# Fitting a minibinder to a bacterial STAS domain protein

The surface this binder covers is largely helical and rich in nonpolar side chains, with an exposed strand along one side and charged residues scattered around it. It belongs to a bacterial STAS domain-containing protein. All structures and binding effects here are computed, not measured at the bench.

Target sequence: MNLALNSSSLTSELAPGVSKPSTIVLQPSGALDRESREHFQQTLEEALDQAIEGVIVDLIWVEAIDAEGVTALVAGIEKAASLGKAISFQSMSHSTRIAMEAEWDRQRAIRFGSWSDRFKADLEHFLDNLAQ

Starting binder: DELADAFIVISFIAFFSSRFESVVTSRERDDDGEIYYKIVVRLKNGKKIAIYVYEDEDGEVEMKIEKVN

In silico complex, binder last:
């Protein structure tokens, strides 16, 4: 993939010598899966390195996600936290959200076991009490 | 480590819950220099909450949820 080598999207908006951007917005498209995961994860990690404050991942064009896609998002969250930078996900379609939640629930149960159910239950109960 | 694992679990639940409009995470230090994680969530109704993930005095990982004033 030539995204990192082709700076045309950056050169039209940035002057030479301009400091790093405060926030970078990424807009991946298509499927976040085994075929695209490495490229997406690398792009996200590079954006986190470059941005002063953080990265926004706009998911409006994401059509599908699987276990590899979830792994890339987890890696991004981990890196953002280690750098002390913000990360945000926006515009997830309803069908994509459902698929992602199902895949994350499966990975979470495998990787962390039942102890992680406590945090999910506590958060959900808090939100239920805030309804209205 | 256990604190980081809890942060990842809680973050992912928050990021992809249908109840939230936006989620912002950060790693911070308390007055004693201890690392903790903060997750700020904006609900669809405009209200904000903060989720803190930290080690308590006994070394146990805890989650505390508060309204943002």
């Amino acid at each position: 993939m030539n995204l990192a080598l082709n700076s045309s999207s950056l050169t039209s908006e940035l002057a030479p010598g301009v400091s790093k951007p405060s926030t970078i917005v990424l807009q991946p498209s298509g499927a976040l899966d085994r075929e695209s995961r490495e490229h997406f994860q690398q792009t996200l990690e590079e954006a986190l390195d470059q941005a002063i404050e953080g990265v926004i991942v706009d998911l409006i064009w994401v059509e599908a996600i699987d276990a590899e896609g979830v792994t890339a998002l987890v890696a991004g969250i981990e890196k953002a936290a280690s750098l002390g930078k913000a990360i945000s996900f926006q515009s997830m379609s309803h069908s994509t959200r459902i698929a992602m939640e199902a895949e994350w629930d499966r990975q979470r149960a495998i990787r962390f076991g039942s102890w992680s159910d406590r945090f999910k239950a506590d958060l959900e109960h808090f939100l239920d009490n805030l309804a209205q | 480590d256990e604190l980081a694992d809890a942060f990842i679990v809680i973050s992912f639940i928050a990021f992809f819950s249908s109840r939230f409009e936006s989620v912002v995470t950060s790693r911070e230090r308390d007055d004693d220099g201890e690392i903790y994680y903060k997750i700020v969530v904006r609900l669809k109704n405009g209200k904000k909450i903060a989720i803190y993930v930290y080690e308590d005095e006994d070394g146990e990982v805890e989650m505390k949820i508060e309204k943002v004033n």

The binder has 69 residues, so any residue numbered higher belongs to the target. Lower numbers are the binder's unless marked otherwise. Its helix lies against target residues including I77, F89, M100 and W104, while its sheet covers F119, L123 and F126. Each mutant is made from, and compared with, the best design so far.

## F12W, V61T and E62D

Q: What does a larger ring in the helix do, alongside two strand substitutions?

A: Predicted binding stays about the same. W12 keeps most of the phenylalanine's nonpolar partners, trading V70 for L73 and F89, so the pocket seems to accept either ring. T61 and D62 only graze F119.

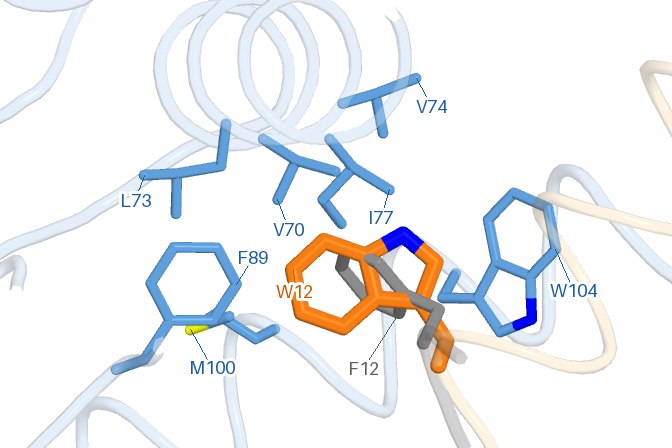
F12W near target V70, L73, I77, F89 and W104, with the old side chain gray, the new one orange and target residues blue. The close-ups each come from a single predicted structure, whose polar contacts are dashed; some don't hold up in repeat predictions, and the text doesn't count them.

## F15Y, S18A and I65V

Q: How does adding one hydroxyl, removing another and shortening a strand residue play out?

A: No real change in binding is predicted. Y15 hydrogen-bonds to the I87 backbone and, through its own backbone, to R97, but stops packing on I87 and S88. A18 loosens against R97, and V65 loses L123. Gains and losses may cancel.

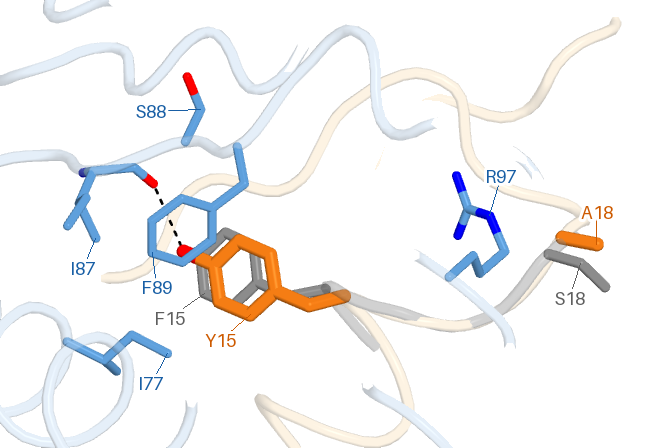
F15Y and S18A with target I77, I87, S88, F89 and R97.

## K67P

Q: What happens with proline near the end of the last strand?

A: The mutant is predicted to bind about as before. Proline gives up the lysine's packing on L130, which suggests that this contact contributes little.

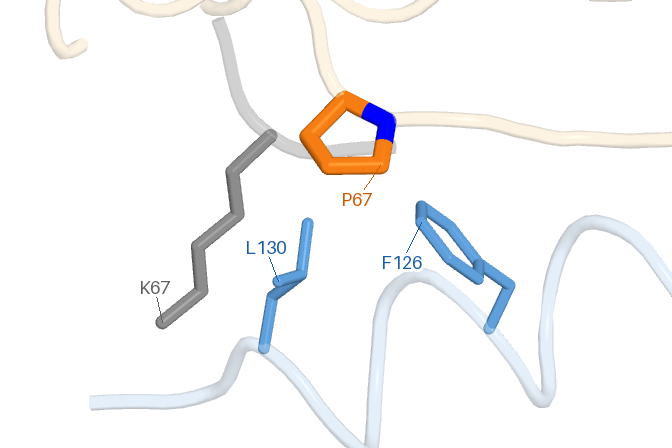
K67P beside target F126 and L130.

## D5L and R27S

Q: What follows from replacing two charged residues?

A: The pair is predicted to impair binding. D5 originally rests on F112, and R27 packs on A81 and S82 while hydrogen-bonding to their backbone. Serine is probably too short to do the same, but the mutant has no reliably modelled position on the target, and either substitution could be responsible.

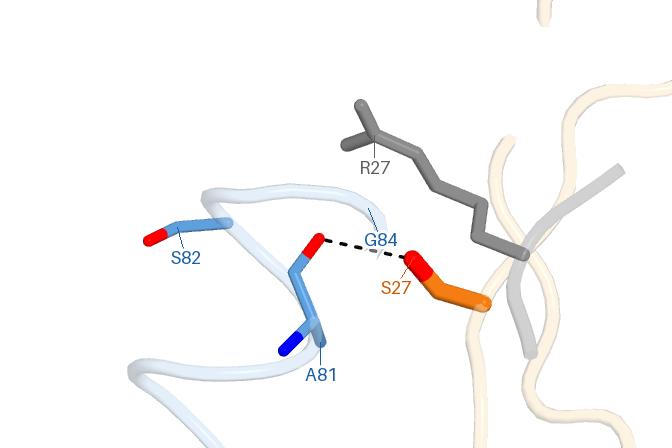
R27S with target A81, S82 and G84.

## V9I and I49L

Q: Do two conservative nonpolar swaps matter?

A: Predicted binding holds level. I9 adds W115 to the valine's contacts with R108, F112 and S116, and L49 sits on F126 as isoleucine does. Both sites appear tolerant of small changes in shape.

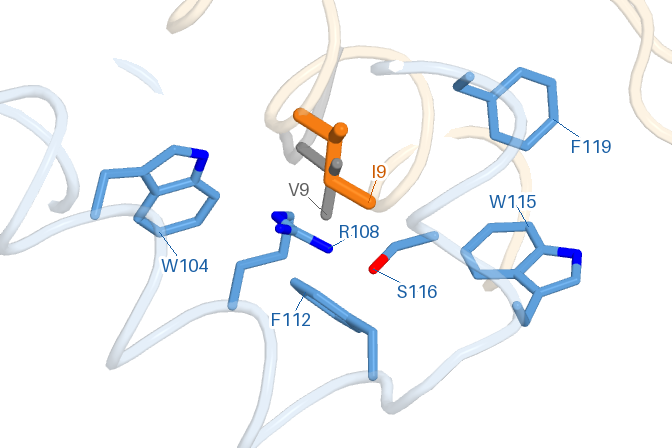
V9I among target W104, R108, F112, W115 and S116.

## I8M and R19K

Q: How do methionine in the helix and lysine in the following loop fare?

A: They leave predicted binding much as it is. M8 moves from E78 and W104 to V74. K19, still positive, preserves the salt bridge to D128 and the packing on L127, and also reaches A131.

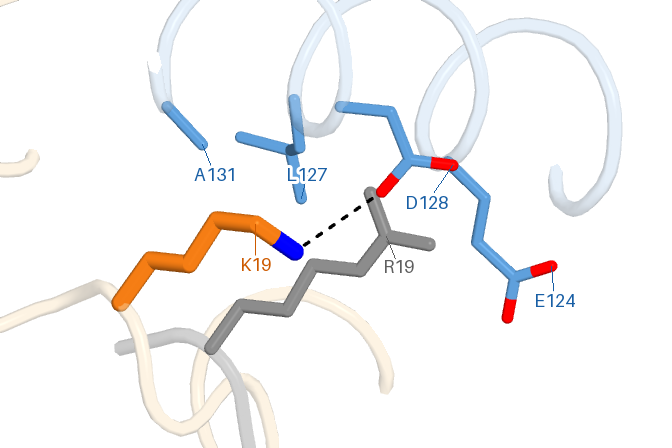
R19K near target E124, L127, D128 and A131.

## D5N, R19K and K67F

Q: What about that lysine with different partners?

A: The computed result is essentially a tie. N5 adds W115 to its F112 contact, and F67 takes over the packing on L130. Here K19 lacks the D128 salt bridge, so that bridge alone seems dispensable.

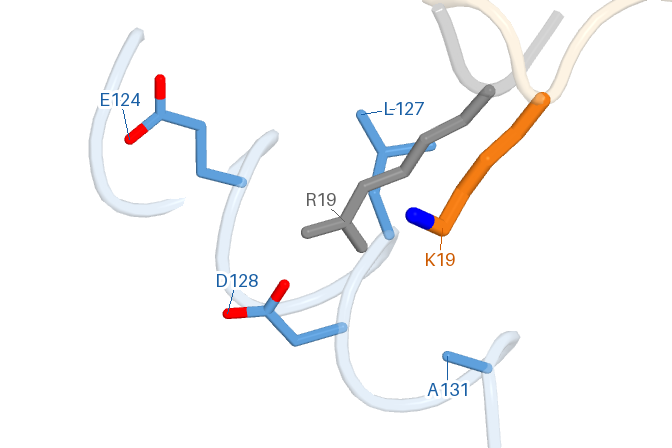
R19K alongside target E124, L127, D128 and A131.

## F15L and S18P

Q: What comes of removing a ring and putting proline just past the helix?

A: This mutant is predicted to bind more tightly and becomes the best design so far. L15 keeps F89, leaves I77, I87 and S88, and meets target L59. P18 packs on I98 and makes a backbone hydrogen bond to R97. Proline may stiffen the loop while the smaller leucine lets the helix settle, though their effects cannot be separated.

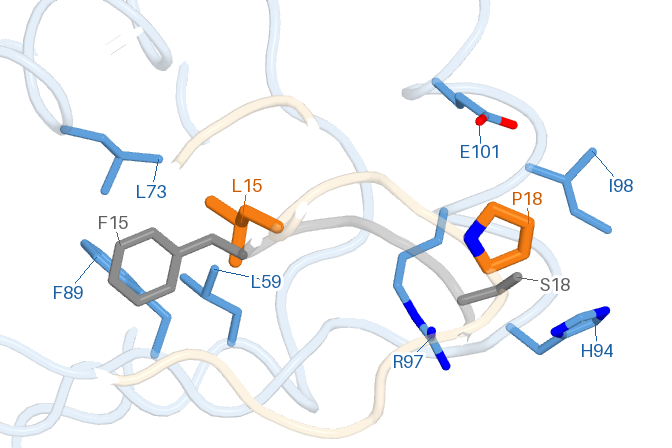
F15L and S18P with target L59, F89, R97 and I98.

## F16I, T25L and Y37F

Q: How does the design respond to a smaller helix residue and two less polar strand residues?

A: Together they are predicted to improve binding, and all three are carried forward. I16 retains only M100 and E101 from the phenylalanine's wider footprint, and F37 just brushes A81. L25 loses threonine's side-chain hydrogen bond to I87 but keeps the backbone pairing, now packing on I77, I87 and F89. Covering this greasy patch is a plausible gain, although no mutant isolates it.

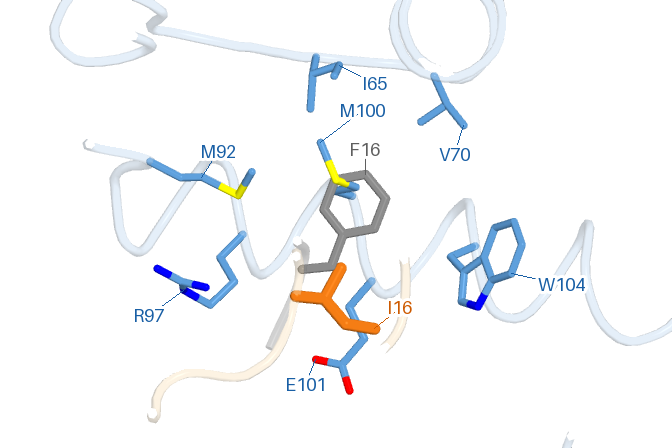
F16I among target I65, V70, M92, M100, E101 and W104.

## V23Q and V61L

Q: What if two strand valines grow longer?

A: The design is predicted to bind more weakly. Q23 preserves the backbone hydrogen bonds to S88 and F89, while L61 only skims F119, where valine packs. Elsewhere, D5 loses a salt bridge to R111. Valine's branched shape favors strands, which could matter at either site.

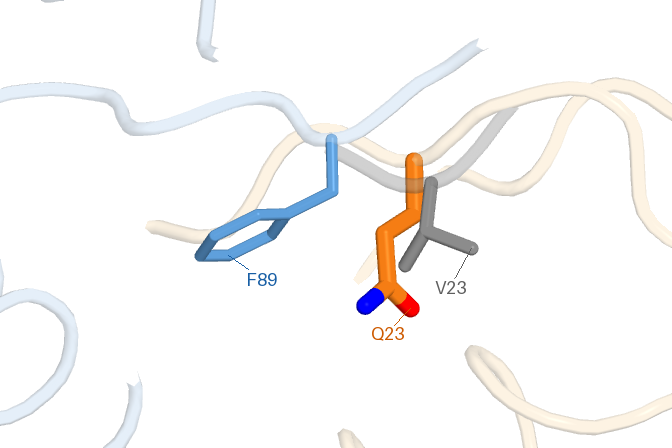
V23Q next to target F89.

## L15I

Q: Does moving a side-chain branch make a difference?

A: L15I is predicted to improve binding and joins the best design so far. Both isomers pack on F89, so the contact itself does not explain the gain. R19 picks up a salt bridge to E124 and V61 slips off F119, hinting at a small repositioning.

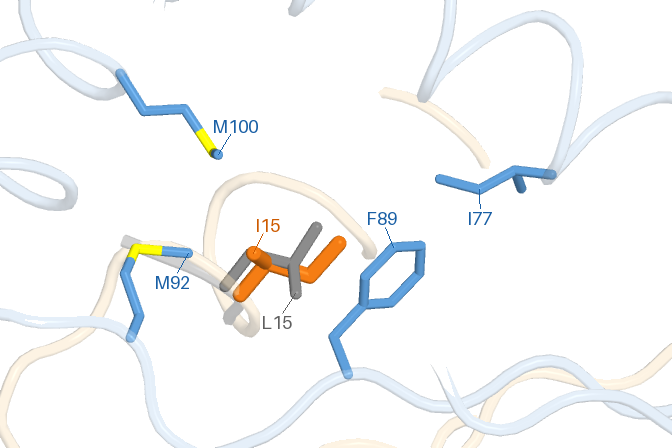
L15I with target I77, F89, M92 and M100.

## S17N

Q: What does a longer polar side chain do in the loop?

A: With S17N, the binder is predicted to bind more tightly, and the substitution is kept. Serine hardly touches R97, whereas asparagine hydrogen-bonds to E124. Its amide is a suitable donor for that carboxylate and may anchor the loop. New packing also appears, including I13 on F119 and V23 on F89.

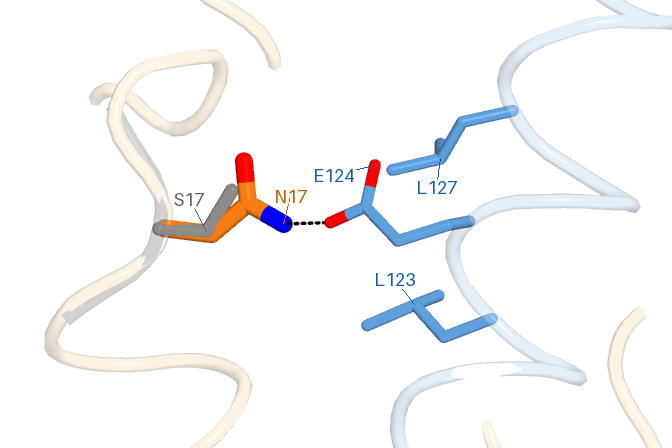
S17N near target L123, E124 and L127.

## I15D

Q: How does an acid fare at position 15?

A: It is predicted to bind far more weakly. D15 still lies against F89, but a carboxylate there probably sheds water without finding a compensating partner. F12 also loses L73, and I13 loses F119. The uncharged residues tried here, including tyrosine, avoid such a drop.

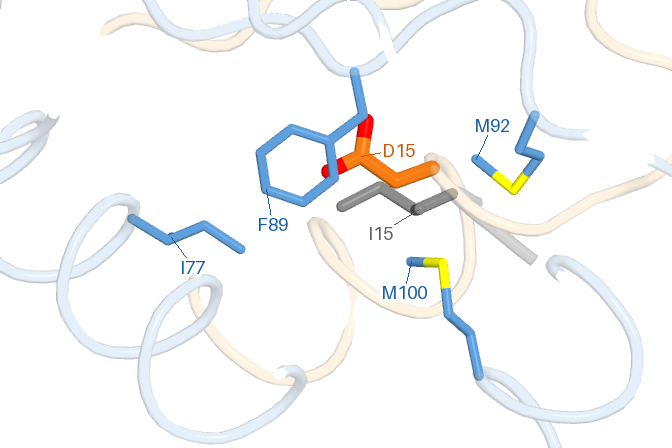
I15D amid target I77, F89, M92 and M100.

## K47R

Q: What changes when one basic residue replaces another?

A: Predicted binding hardly moves. Arginine still packs on L130 but lacks lysine's hydrogen bond to its backbone, a bond that therefore looks minor.

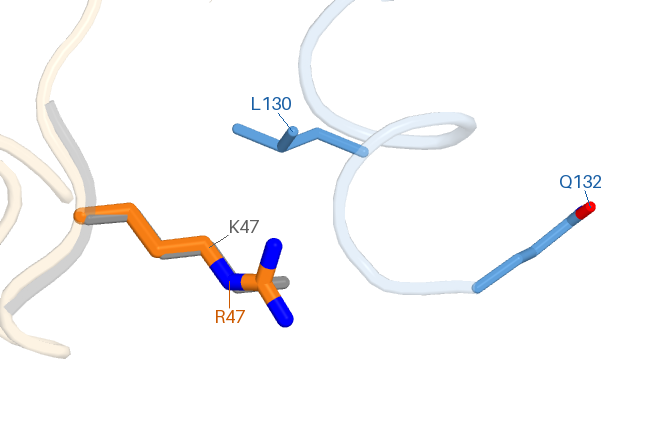
K47R beside target L130 and Q132.

## I65Q

Q: What does a polar residue do on the sheet's contact face?

A: The mutant is predicted to bind about equally well. Like valine earlier, Q65 keeps F126 and loses L123. I51 now packs on L123, perhaps making up the difference.

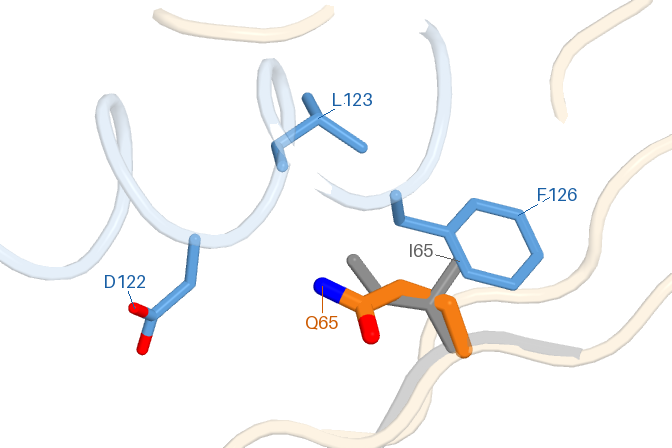
I65Q with target D122, L123 and F126.

## E66F

Q: What about exchanging the neighboring acid for a ring?

A: Predicted binding is largely unaffected. Both side chains make only glancing contact with F126. Neighbors in a strand point opposite ways, so position 66 probably faces mostly away.

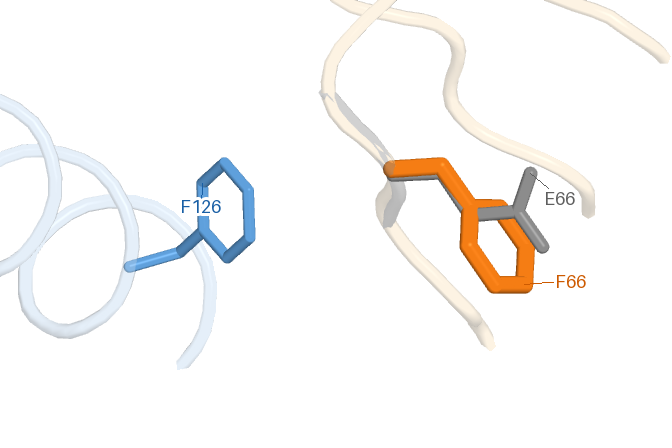
E66F near target F126.

## L25Y

Q: How does tyrosine sit in the first strand?

A: L25Y is predicted to impair binding severely. Y25 still packs on I77, I87 and F89, but the backbone hydrogen bond with I87 disappears, as does V23's packing on F89. The smaller threonine and leucine both allow that bond, suggesting that the ring pries the strands apart.

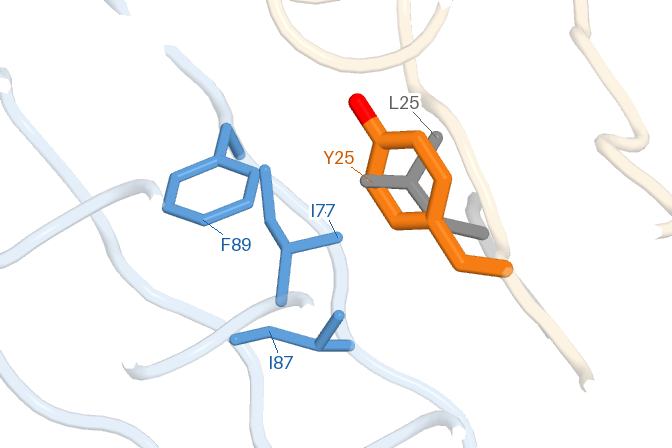
L25Y against target I77, I87 and F89.

## F37Y

Q: What happens when position 37 regains its hydroxyl?

A: The computed binding is about the same. Either ring merely brushes A81. This suggests that the earlier gain from three substitutions owes more to F16I, T25L or both.

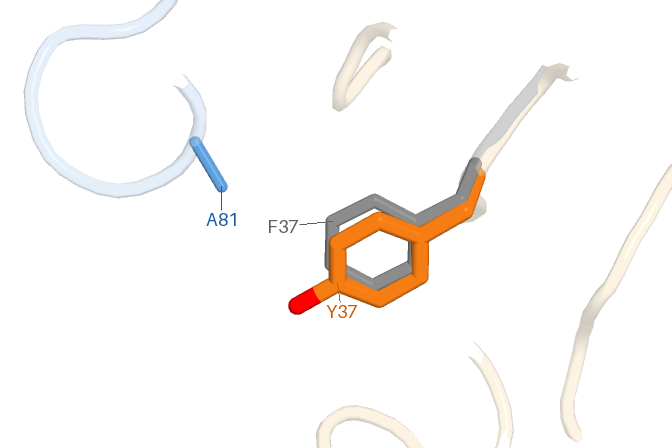
F37Y beside target A81.

## R19V and F20Y

Q: How does the loop respond to losing a charge and gaining a hydroxyl?

A: This mutant is predicted to bind much more weakly. V19 touches A131 but forfeits arginine's salt bridges to E124 and D128 and its packing on L127. Y20 leaves L123 and L127 and only grazes F89, Q90 and M92. The loop appears to lose its seat on the target helix, though either substitution could drive this.

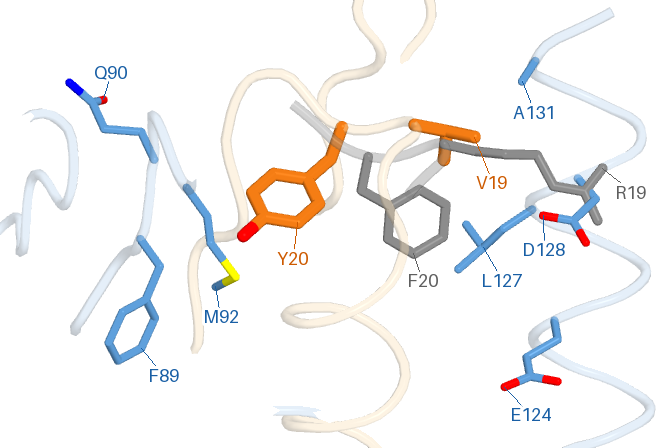
R19V and F20Y with target F89, Q90, M92, E124, L127 and D128.

## What this target wants

The best design overall carries F15I, F16I, S17N, S18P, T25L and Y37F. It is predicted to bind far more tightly than the starting design, with a confidently modelled interface.

Final binder: DELADAFIVISFIAIINPRFESVVLSRERDDDGEIYFKIVVRLKNGKKIAIYVYEDEDGEVEMKIEKVN

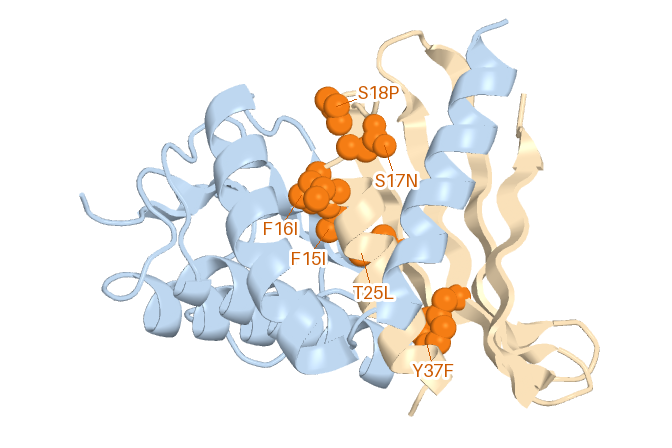
The final complex, with the target pale blue, the binder pale orange and side chains that differ from the start as orange spheres.

The predictions favor a nonpolar helix face, with an aromatic residue at 12 between I77, M100 and W104, and compact isoleucines at 15 and 16 against F89 and M100. Along the target's exposed strand, they favor V23 and L25 with their backbone hydrogen bonds intact, and R27 reaching A81.

In the loop, the favored arrangement has N17 bonding to E124, proline at 18, a long positive side chain at 19, and F20 on L123 and L127. Positions 37, 47 and 65 to 67 appear more forgiving.

The clearest things to avoid, by these predictions, are an acid at 15, a bulky tyrosine at 25, and R19V with F20Y. The pairs D5L with R27S and V23Q with V61L are also disfavored.